The starting design was a 124-residue nanobody, modeled against a short loop, its flanking strands and a nearby helix of a STAS/SEC14 domain-containing protein from a Methylocystaceae bacterium. All structures and effects on binding described here were computed, not measured. Residues are numbered sequentially along each chain, not by an antibody scheme.

Target sequence: MIILDTDFAPWEGERPTGRVQFSVYDEQVLKYNISGCVDKTLLDVYGSIHEPALQKIKQNGGSWYALFVFKNVTEVTDEALDAIYHYLTALKEKQLLSQYSALVFPNEITISKDKQLAFIECFNKAGASCKSFDRESVALDWLFSCSLS

Starting binder sequence: QVQLVESGGGLVQAGDSLRLACAASGITVGRYRTGWFRQAPGKEREYIARILIFGGRTYYADSVKGRYTISRDNAKNTAYLQMNSLKPEDTANYYCAAAKYGLNGRDESKYDYWGQGTQVTVSS

Co-folded model of the target and the binder:
């Protein structure tokens, strides 16, 4: 069940080719499906709908964990990585950043290992504990282990 | 075909304990959030408790907190509601329900599957 989708966000400028879909799995896991080109335009659209949604989720209580599934992601730009770090830091300051974040980079993904590591470091530097995995099931197992601590 | 079947209801006296069971078929109980609700005669259905998939975390309505415990046994594909220190006002038909998604597990509209209920009657 999808709560947010950047393809349907109100937007006046040129639309991004990438897409983020966001749902809540089991009340506590914020699940993101990411596809296409992750560029600054995608992040601007995402930010315009994502932070308000997190505020509403926080008002309903509960702790949460994040799961990011990079499906058919073809590119992550350096400009996007800078924007991601800034955004995550802003979320941390507002107590909206998930404490644990799992990133799923499937084996067939074409973005370089250096870009994958840079993505992970954005989360860790912003104050989230972040690890990457090649399958969603393993990522969920890790998040589960974190929830027991 | 998904089925949830409650059992363990009956007539008890105030202060007694009862354990309700919710046996599932067609789904694996450990892969679903399980909720318990109750409905007293002439009243709206009331949220009681839930156990999440993730971390097995449990939540309770204020009216039962400290007296009720929700759990599950994945090997038996069954969820349980342990009810202690029962009061006459706990008299109701008790329902289990299951879902995977949604923000508000207190909201009965957020559950996909429902049992038919088991009656609990607590006499003074």
């Amino acid at each position: 069940m999808i709560i947010l989708d950047t393809d349907f966000a109100p937007w006046e400028g040129e639309r991004p080719t990438g897409r983020v879909q966001f749902s809540v799995y089991d009340e506590q896991v914020l699940k993101y499906n990411i596809s296409g080109c992750v560029d600054k335009t995608l992040l601007d659209v995402y930010g315009s709908i994502h932070e308000p949604a997190l505020q509403k989720i926080k008002q309903n209580g509960g702790s949460w964990y994040a799961l990011f599934v990079f499906k058919n992601v073809t590119e992550v730009t350096d400009e996007a990585l800078d924007a991601i770090y800034h955004y995550l830091t802003a979320l941390k300051e507002k107590q909206l950043l998930s404490q644990y974040s799992a990133l799923v980079f499937p084996n067939e993904i074409t973005i370089s290992k250096d870009k994958q590591l840079a993505f992970i470091e954005c989360f860790n530097k912003a104050g989230a504990s972040c690890k990457s995995f090649d399958r969603e099931s393993v990522a969920l197992d890790w998040l589960f282990s974190c929830s027991l601590s | 075909q998904v089925q949830l079947v409650e059992s363990g209801g009956g007539l008890v006296q105030a202060g007694d304990s009862l354990r309700l069971a919710c046996a599932a078929s067609g789904i694996t109980v450990g892969r679903y959030r399980t909720g318990w609700f109750r409905q007293a005669p002439g009243k709206e259905r009331e949220y009681i408790a839930r156990i999440l998939i993730f971390g097995g975390r449990t939540y309770y309505a204020d009216s039962v907190k400290g007296r009720y415990t929700i759990s599950r046994d994945n090997a038996k594909n069954t969820a349980y509601l342990q009810m202690n220190s029962l009061k006459p006002e706990d008299t109701a038909n008790y329902y289990c329900a299951a879902a995977k998604y949604g923000l508000n597990g207190r909201d009965e509209s957020k559950y996909d599957y429902w049992g038919q209920g088991t009656q609990v009657t607590v006499s003074s």

The interface centered on the target's acidic loop residues D26 and E27. Binder R33 and R50 formed salt bridges with E27, while the backbones of binder I53, F54 and K100 hydrogen-bonded to D26. The ring of F54, in CDR2, lay among target V29, Y65, L143, F144 and S147. Each mutant was made from, and compared with, the current lead, initially this design.

Taken together, G30I/K100R/Y101I appeared to favor predicted binding strongly. In CDR1, I30 reached target F144, where glycine had made no lasting contact. In CDR3, K100 had held target D26 through its backbone, whereas R100 lay against target L140 and paired with D141. Y101 had touched target M1 and Y25, whereas I101 bridged Y25 and L140. The binder also shifted: its R31 engaged target D141 and F144, and its R33 traded target E27 for D26. Better coverage of the helix's hydrophobic and acidic side chains probably explained the gain, although no single mutation could be credited. This mutant became the current lead.

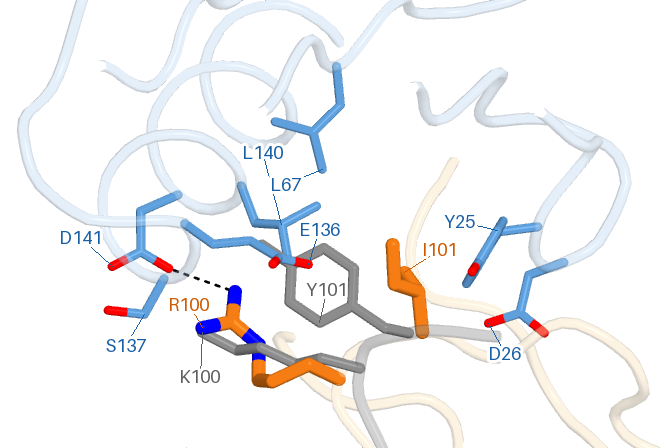
Y101I and K100R near target Y25, L140 and D141, with the old binder laid onto the new pose, old side chains gray, new ones orange and target residues blue. Dashes in these pictures mark polar contacts in a single prediction; the discussion ignores those that don't recur across predictions.

Modeling suggested that, upon R33N/F54Y/G102F, the binder lost much of its affinity. Neutral asparagine could not preserve R33's salt bridge to target D26, tyrosine added a hydroxyl in F54's largely hydrophobic surroundings, and phenylalanine added bulk where G102's backbone had bonded to D26. The mutant could not be placed reliably, and any of these might have been responsible.

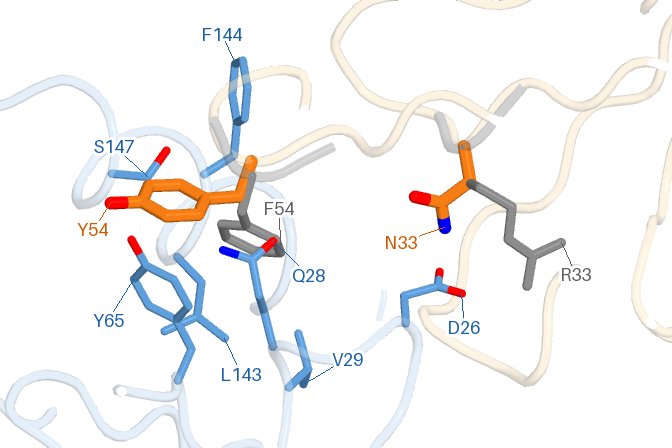
F54Y and R33N, laid onto the earlier pose, near target D26, Y65 and F144.

The likely effect of I53T/L103Y was much weaker predicted binding. Binder I53 had rested on target F144, and binder L103 on target M1, I3 and Y25. Threonine offered less nonpolar surface and tyrosine needed more room, but without a dependable model of the complex, both explanations remained conjecture.

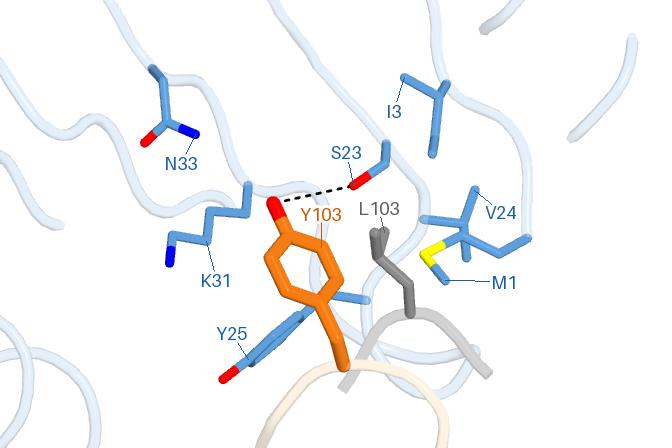
L103Y beside target M1, I3 and Y25.

Predicted engagement of the target by the F54W mutant waned sharply. The phenyl ring had fitted among target Q28, V29, Y65, L143, F144 and S147, and with tryptophan no convincing arrangement emerged. Since both residues are aromatic and hydrophobic, this single mutation suggested a site selective for size and shape.

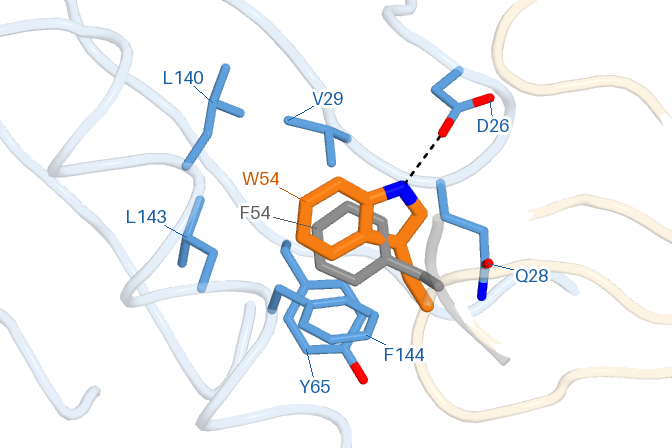
F54W among target V29, Y65, L143 and F144.

Taken on its own, A99G appeared to disfavor modeled binding strongly. Neither residue at this CDR3 position touched the target consistently. Nearby, binder R100 lost target L140 and binder L103 lost target I3, although binder I101 gained target D26 and V29. These mixed changes did not clearly explain the loss; glycine may have loosened the base of CDR3.

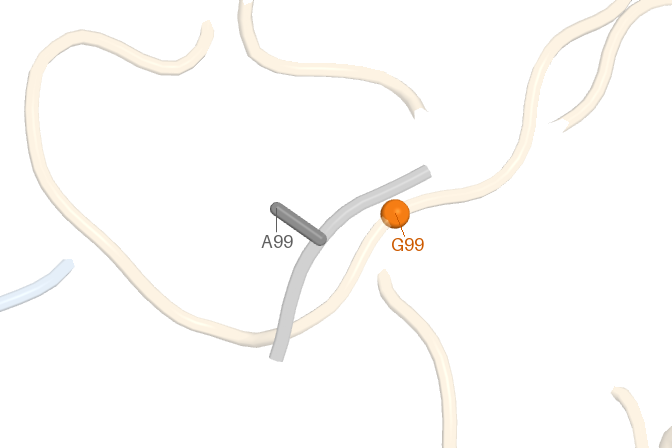
A99G, with no target residue close enough to be drawn.

Upon I53T/R100K/I101Y, the modeled affinity fell steeply, and no trustworthy complex was obtained. Positions 100 and 101 reverted to their starting residues, removing the arginine that had paired with target D141 and the isoleucine between target Y25 and L140. Threonine again replaced the isoleucine on target F144, so the reversions alone could not be blamed.

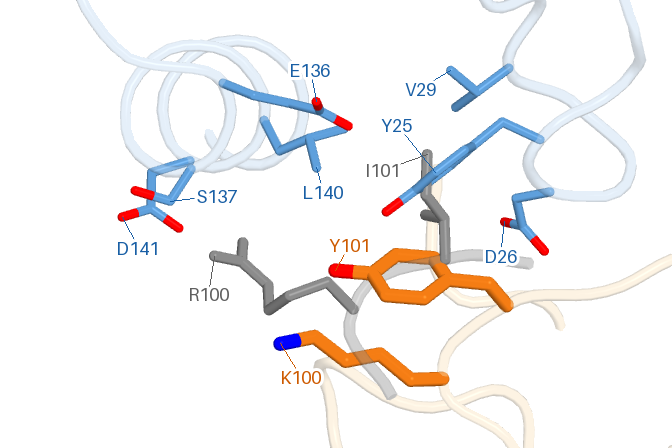
I101Y and R100K near target Y25, L140 and D141.

L52N/R57S/I101Q was expected to make binding much weaker. In CDR2, L52 had leaned on target D26 and R57 on target Q28, while I101 in CDR3 had covered target Y25 and L140. A polar amide on that hydrophobic patch was one plausible cost and the short reach of serine another, but the new contacts could not be established.

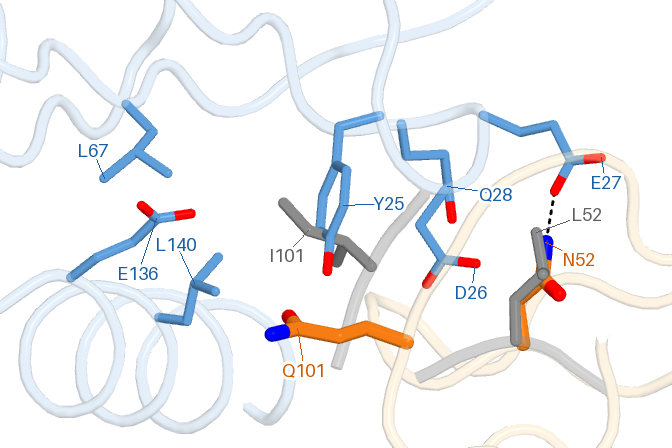
I101Q and L52N near target Y25, D26, E27 and L140.

Engagement by the R31Y/I53W mutant dropped greatly in the model, leaving its position uncertain. Both original side chains had touched target F144, and R31 had also formed a salt bridge with target D141. Tyrosine removed that positive charge, and the new rings may have crowded each other around F144.

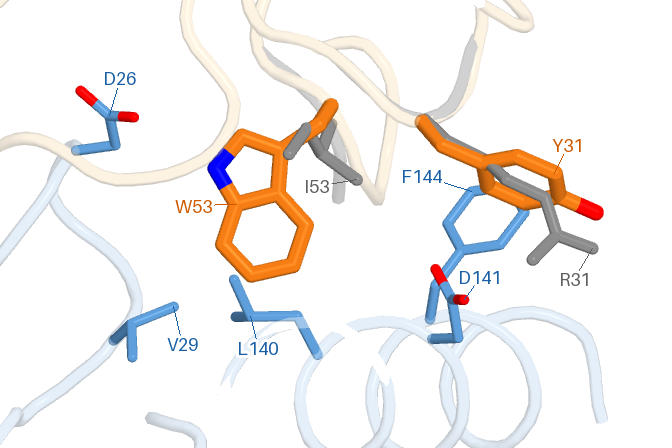
I53W and R31Y, laid onto the earlier pose, near target L140, D141 and F144.

As a set, R57H/I101Y/G102F appeared highly unfavorable to predicted binding. Rings replaced the arginine on target Q28, the isoleucine on target Y25 and L140, and the glycine bonded to target D26. No reliable complex resulted. Adjacent aromatic residues might have kept the CDR3 backbone from D26, although neither was tested alone.

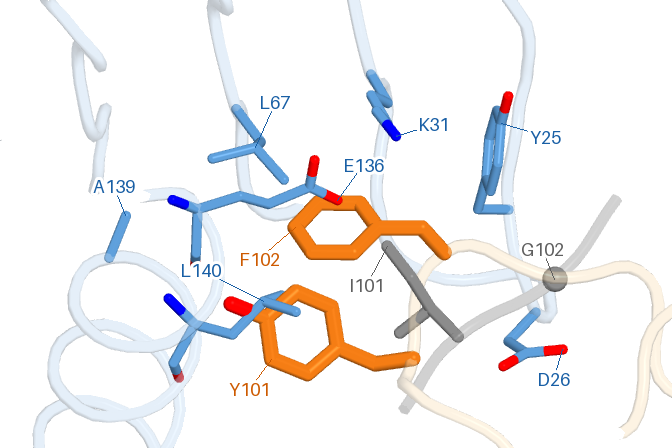
I101Y and G102F, laid onto the earlier pose, near target Y25, D26 and L140.

Modeling suggested that L52Y/R100T cost the binder much of its affinity, and left the bound geometry unresolved. Tyrosine was bulkier than the leucine beside target D26. Threonine lacked both the length and the charge with which R100 had engaged target L140 and D141, so either mutation could have contributed.

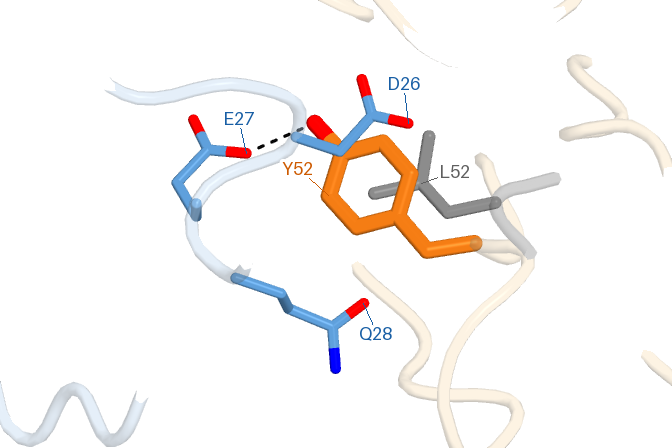
L52Y beside target D26, E27 and Q28.

The predicted effect of R100V was far weaker binding. Although no credible complex emerged, this mutant isolated position 100. Arginine had laid its long side chain against target L140 and paired its charged tip with target D141. Valine offered only a short hydrophobic group, suggesting that reach, charge or both mattered here.

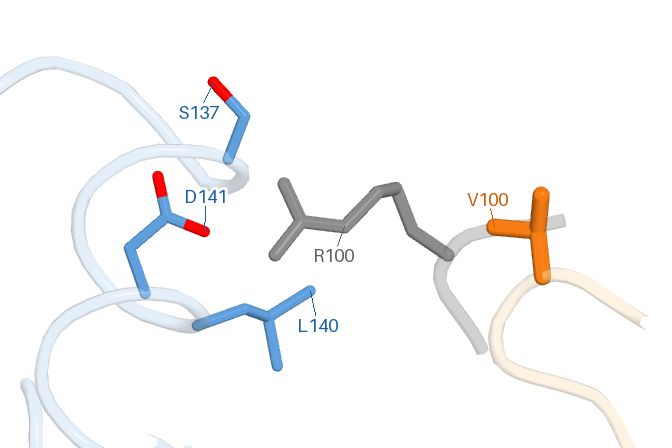
R100V near target S137, L140 and D141.

Computed engagement by the L52K/R100K/I101Y mutant waned markedly, and its contacts could not be assigned. Lysine at position 52 might have complemented target D26, and at position 100 it preserved the charge facing target D141. Matching charges apparently did not suffice, at least with tyrosine replacing the compact I101 on target Y25 and L140.

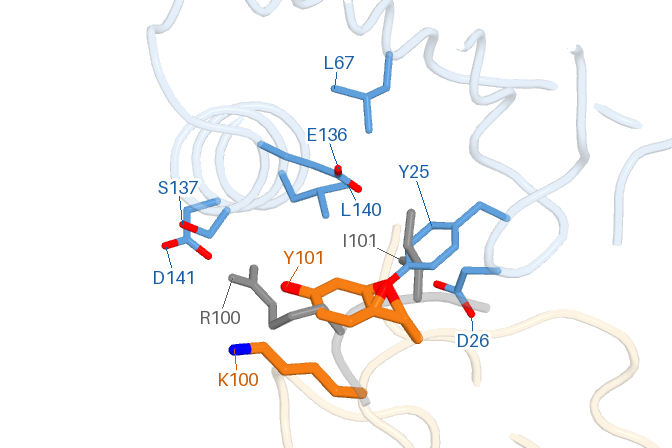
I101Y and R100K beside target Y25, E136, L140 and D141.

Taken together, R33V/L52S/I101L appeared to disfavor modeled binding severely. Valine removed the salt bridge to target D26, serine shortened another side chain resting on D26, and leucine altered the branching against target Y25 and L140. Poorer support for D26 was a reasonable inference, but there was no dependable structure to check it against.

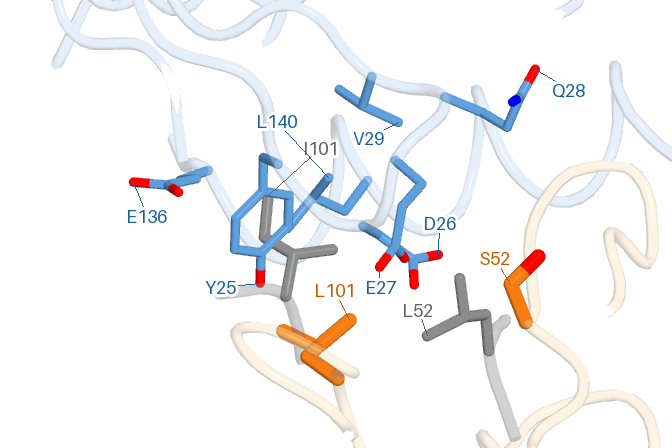
I101L and L52S near target Y25, D26 and L140.

Upon R33H, the binder was predicted to lose a great deal of affinity. Histidine is shorter than arginine and mostly uncharged at neutral pH, making it a poor substitute in the salt bridge to target D26. The mutant's placement was uncertain, but this single mutation pointed to R33 as an anchor.

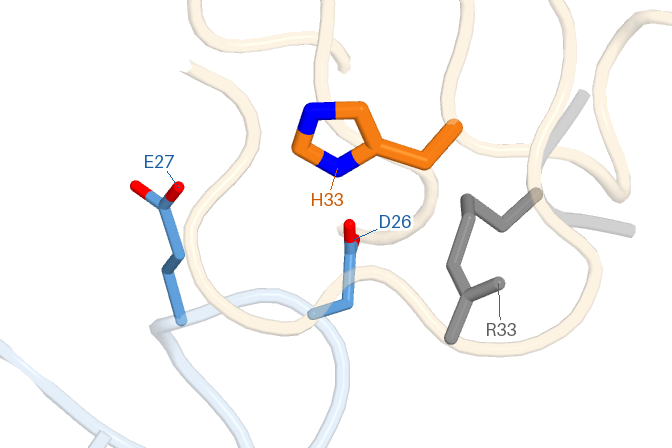
R33H beside target D26 and E27.

The likely effect of L52N/G105A was stronger predicted binding. Whereas L52 had simply rested against target D26, N52 hydrogen-bonded to the D26 backbone and to target E27. Binder position 105 only grazed D26 before and after, and binder I101 gained contact with target V29. An amide suited to the polar loop was the most visible explanation, though alanine may also have steadied CDR3. The earlier loss with L52N/R57S/I101Q therefore probably owed more to the accompanying mutations. The double mutant became the current lead.

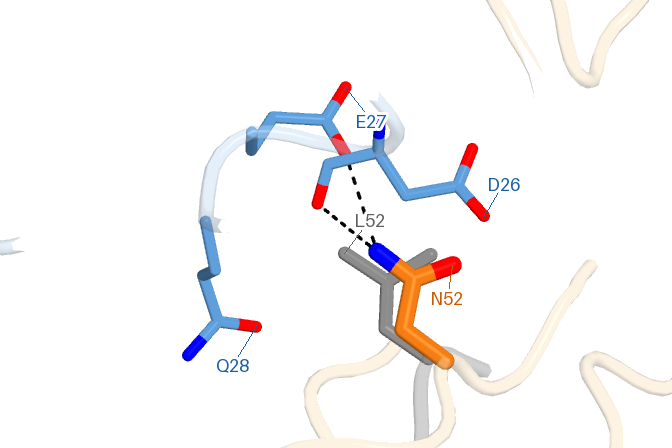
L52N beside target D26, E27 and Q28.

Predicted engagement by the R106E mutant persisted essentially unchanged. Neither side chain at this CDR3 position made lasting contact with the target, consistent with its tolerance of a charge reversal. Binder I101 picked up contact with target D26 without evident benefit, and the mutation was not kept.

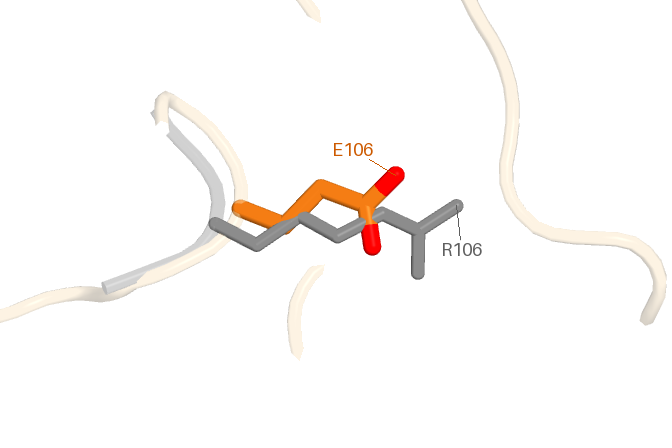
R106E, with no target residue near enough to be shown.

Taken on its own, K110E appeared to favor computed binding. This CDR3 position also had no sustained target contact with either residue. Binder I101 again gained target D26, but the same had happened with R106E, so the contacts did not explain the improvement. An indirect effect on loop conformation was possible. The mutant became the current lead.

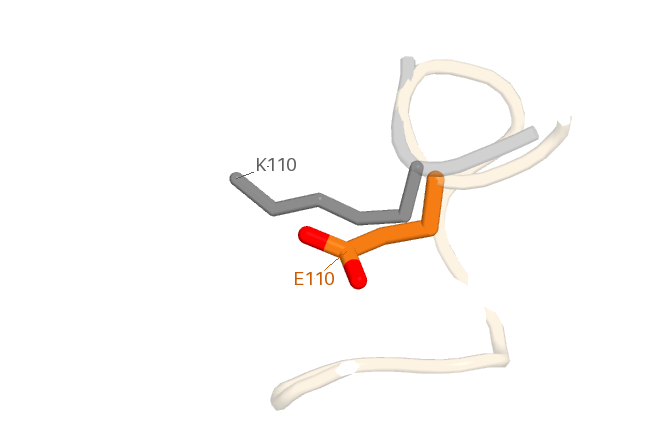
K110E, with no target residue close enough to be drawn.

Modeling suggested that, upon G102D, the binder lost much of its affinity. Glycine's backbone had hydrogen-bonded to target D26, whereas aspartate lay against target Y25. The binder shifted, so that its I53 and F54 backbones bonded to D26, while its R31, F54 and Y59 lost packing against target F144, Q28 and E27, respectively. Repulsion from D26 may have contributed, but the losses in both mutants containing G102F were also consistent with a simple lack of room for a side chain. The current lead was retained.

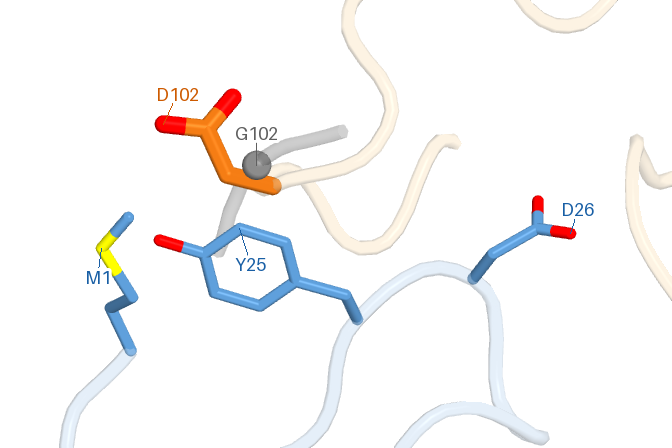
G102D near target M1, Y25 and D26.

The best design overall carried G30I/L52N/K100R/Y101I/G105A/K110E. Its complex was modeled with confidence, and it was predicted to bind far better than the starting design.

Final binder sequence: QVQLVESGGGLVQAGDSLRLACAASGITVIRYRTGWFRQAPGKEREYIARINIFGGRTYYADSVKGRYTISRDNAKNTAYLQMNSLKPEDTANYYCAAARIGLNARDESEYDYWGQGTQVTVSS

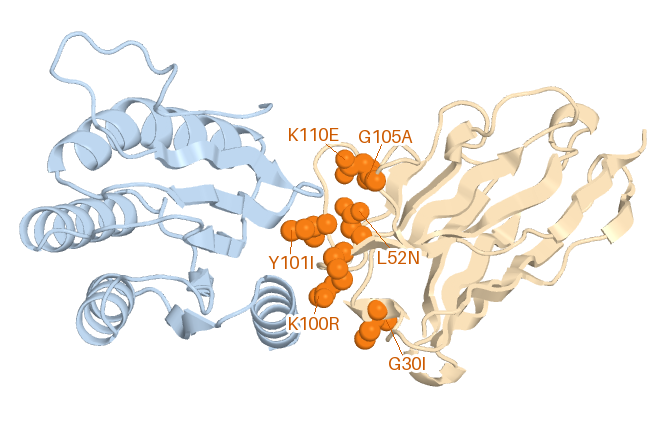
The whole final complex, with the target pale blue, the binder pale orange and side chains that differ from the start as orange spheres.

The predictions favored a binder that gripped both the target's acidic loop and the neighboring helix. At target D26 and E27, this meant arginines at binder positions 33 and 50, a small hydrogen-bonding amide at 52, and glycine at 102 to bring the backbone close. At the helix, it meant binder R31 and R100 facing target D141, binder I30 and I53 on target F144, and a compact isoleucine at 101 between target Y25 and L140. Phenylalanine at binder position 54 filled the site between strand and helix.

Single mutations gave the clearest support for binder R33, F54, R100 and G102 and, away from direct contact, A99 and E110; the other preferences rested on combined mutations or modeled contacts alone. The predictions argued against shortening or neutralizing the anchoring arginines, enlarging the ring at 54, putting glycine at 99, or adding a side chain at 102.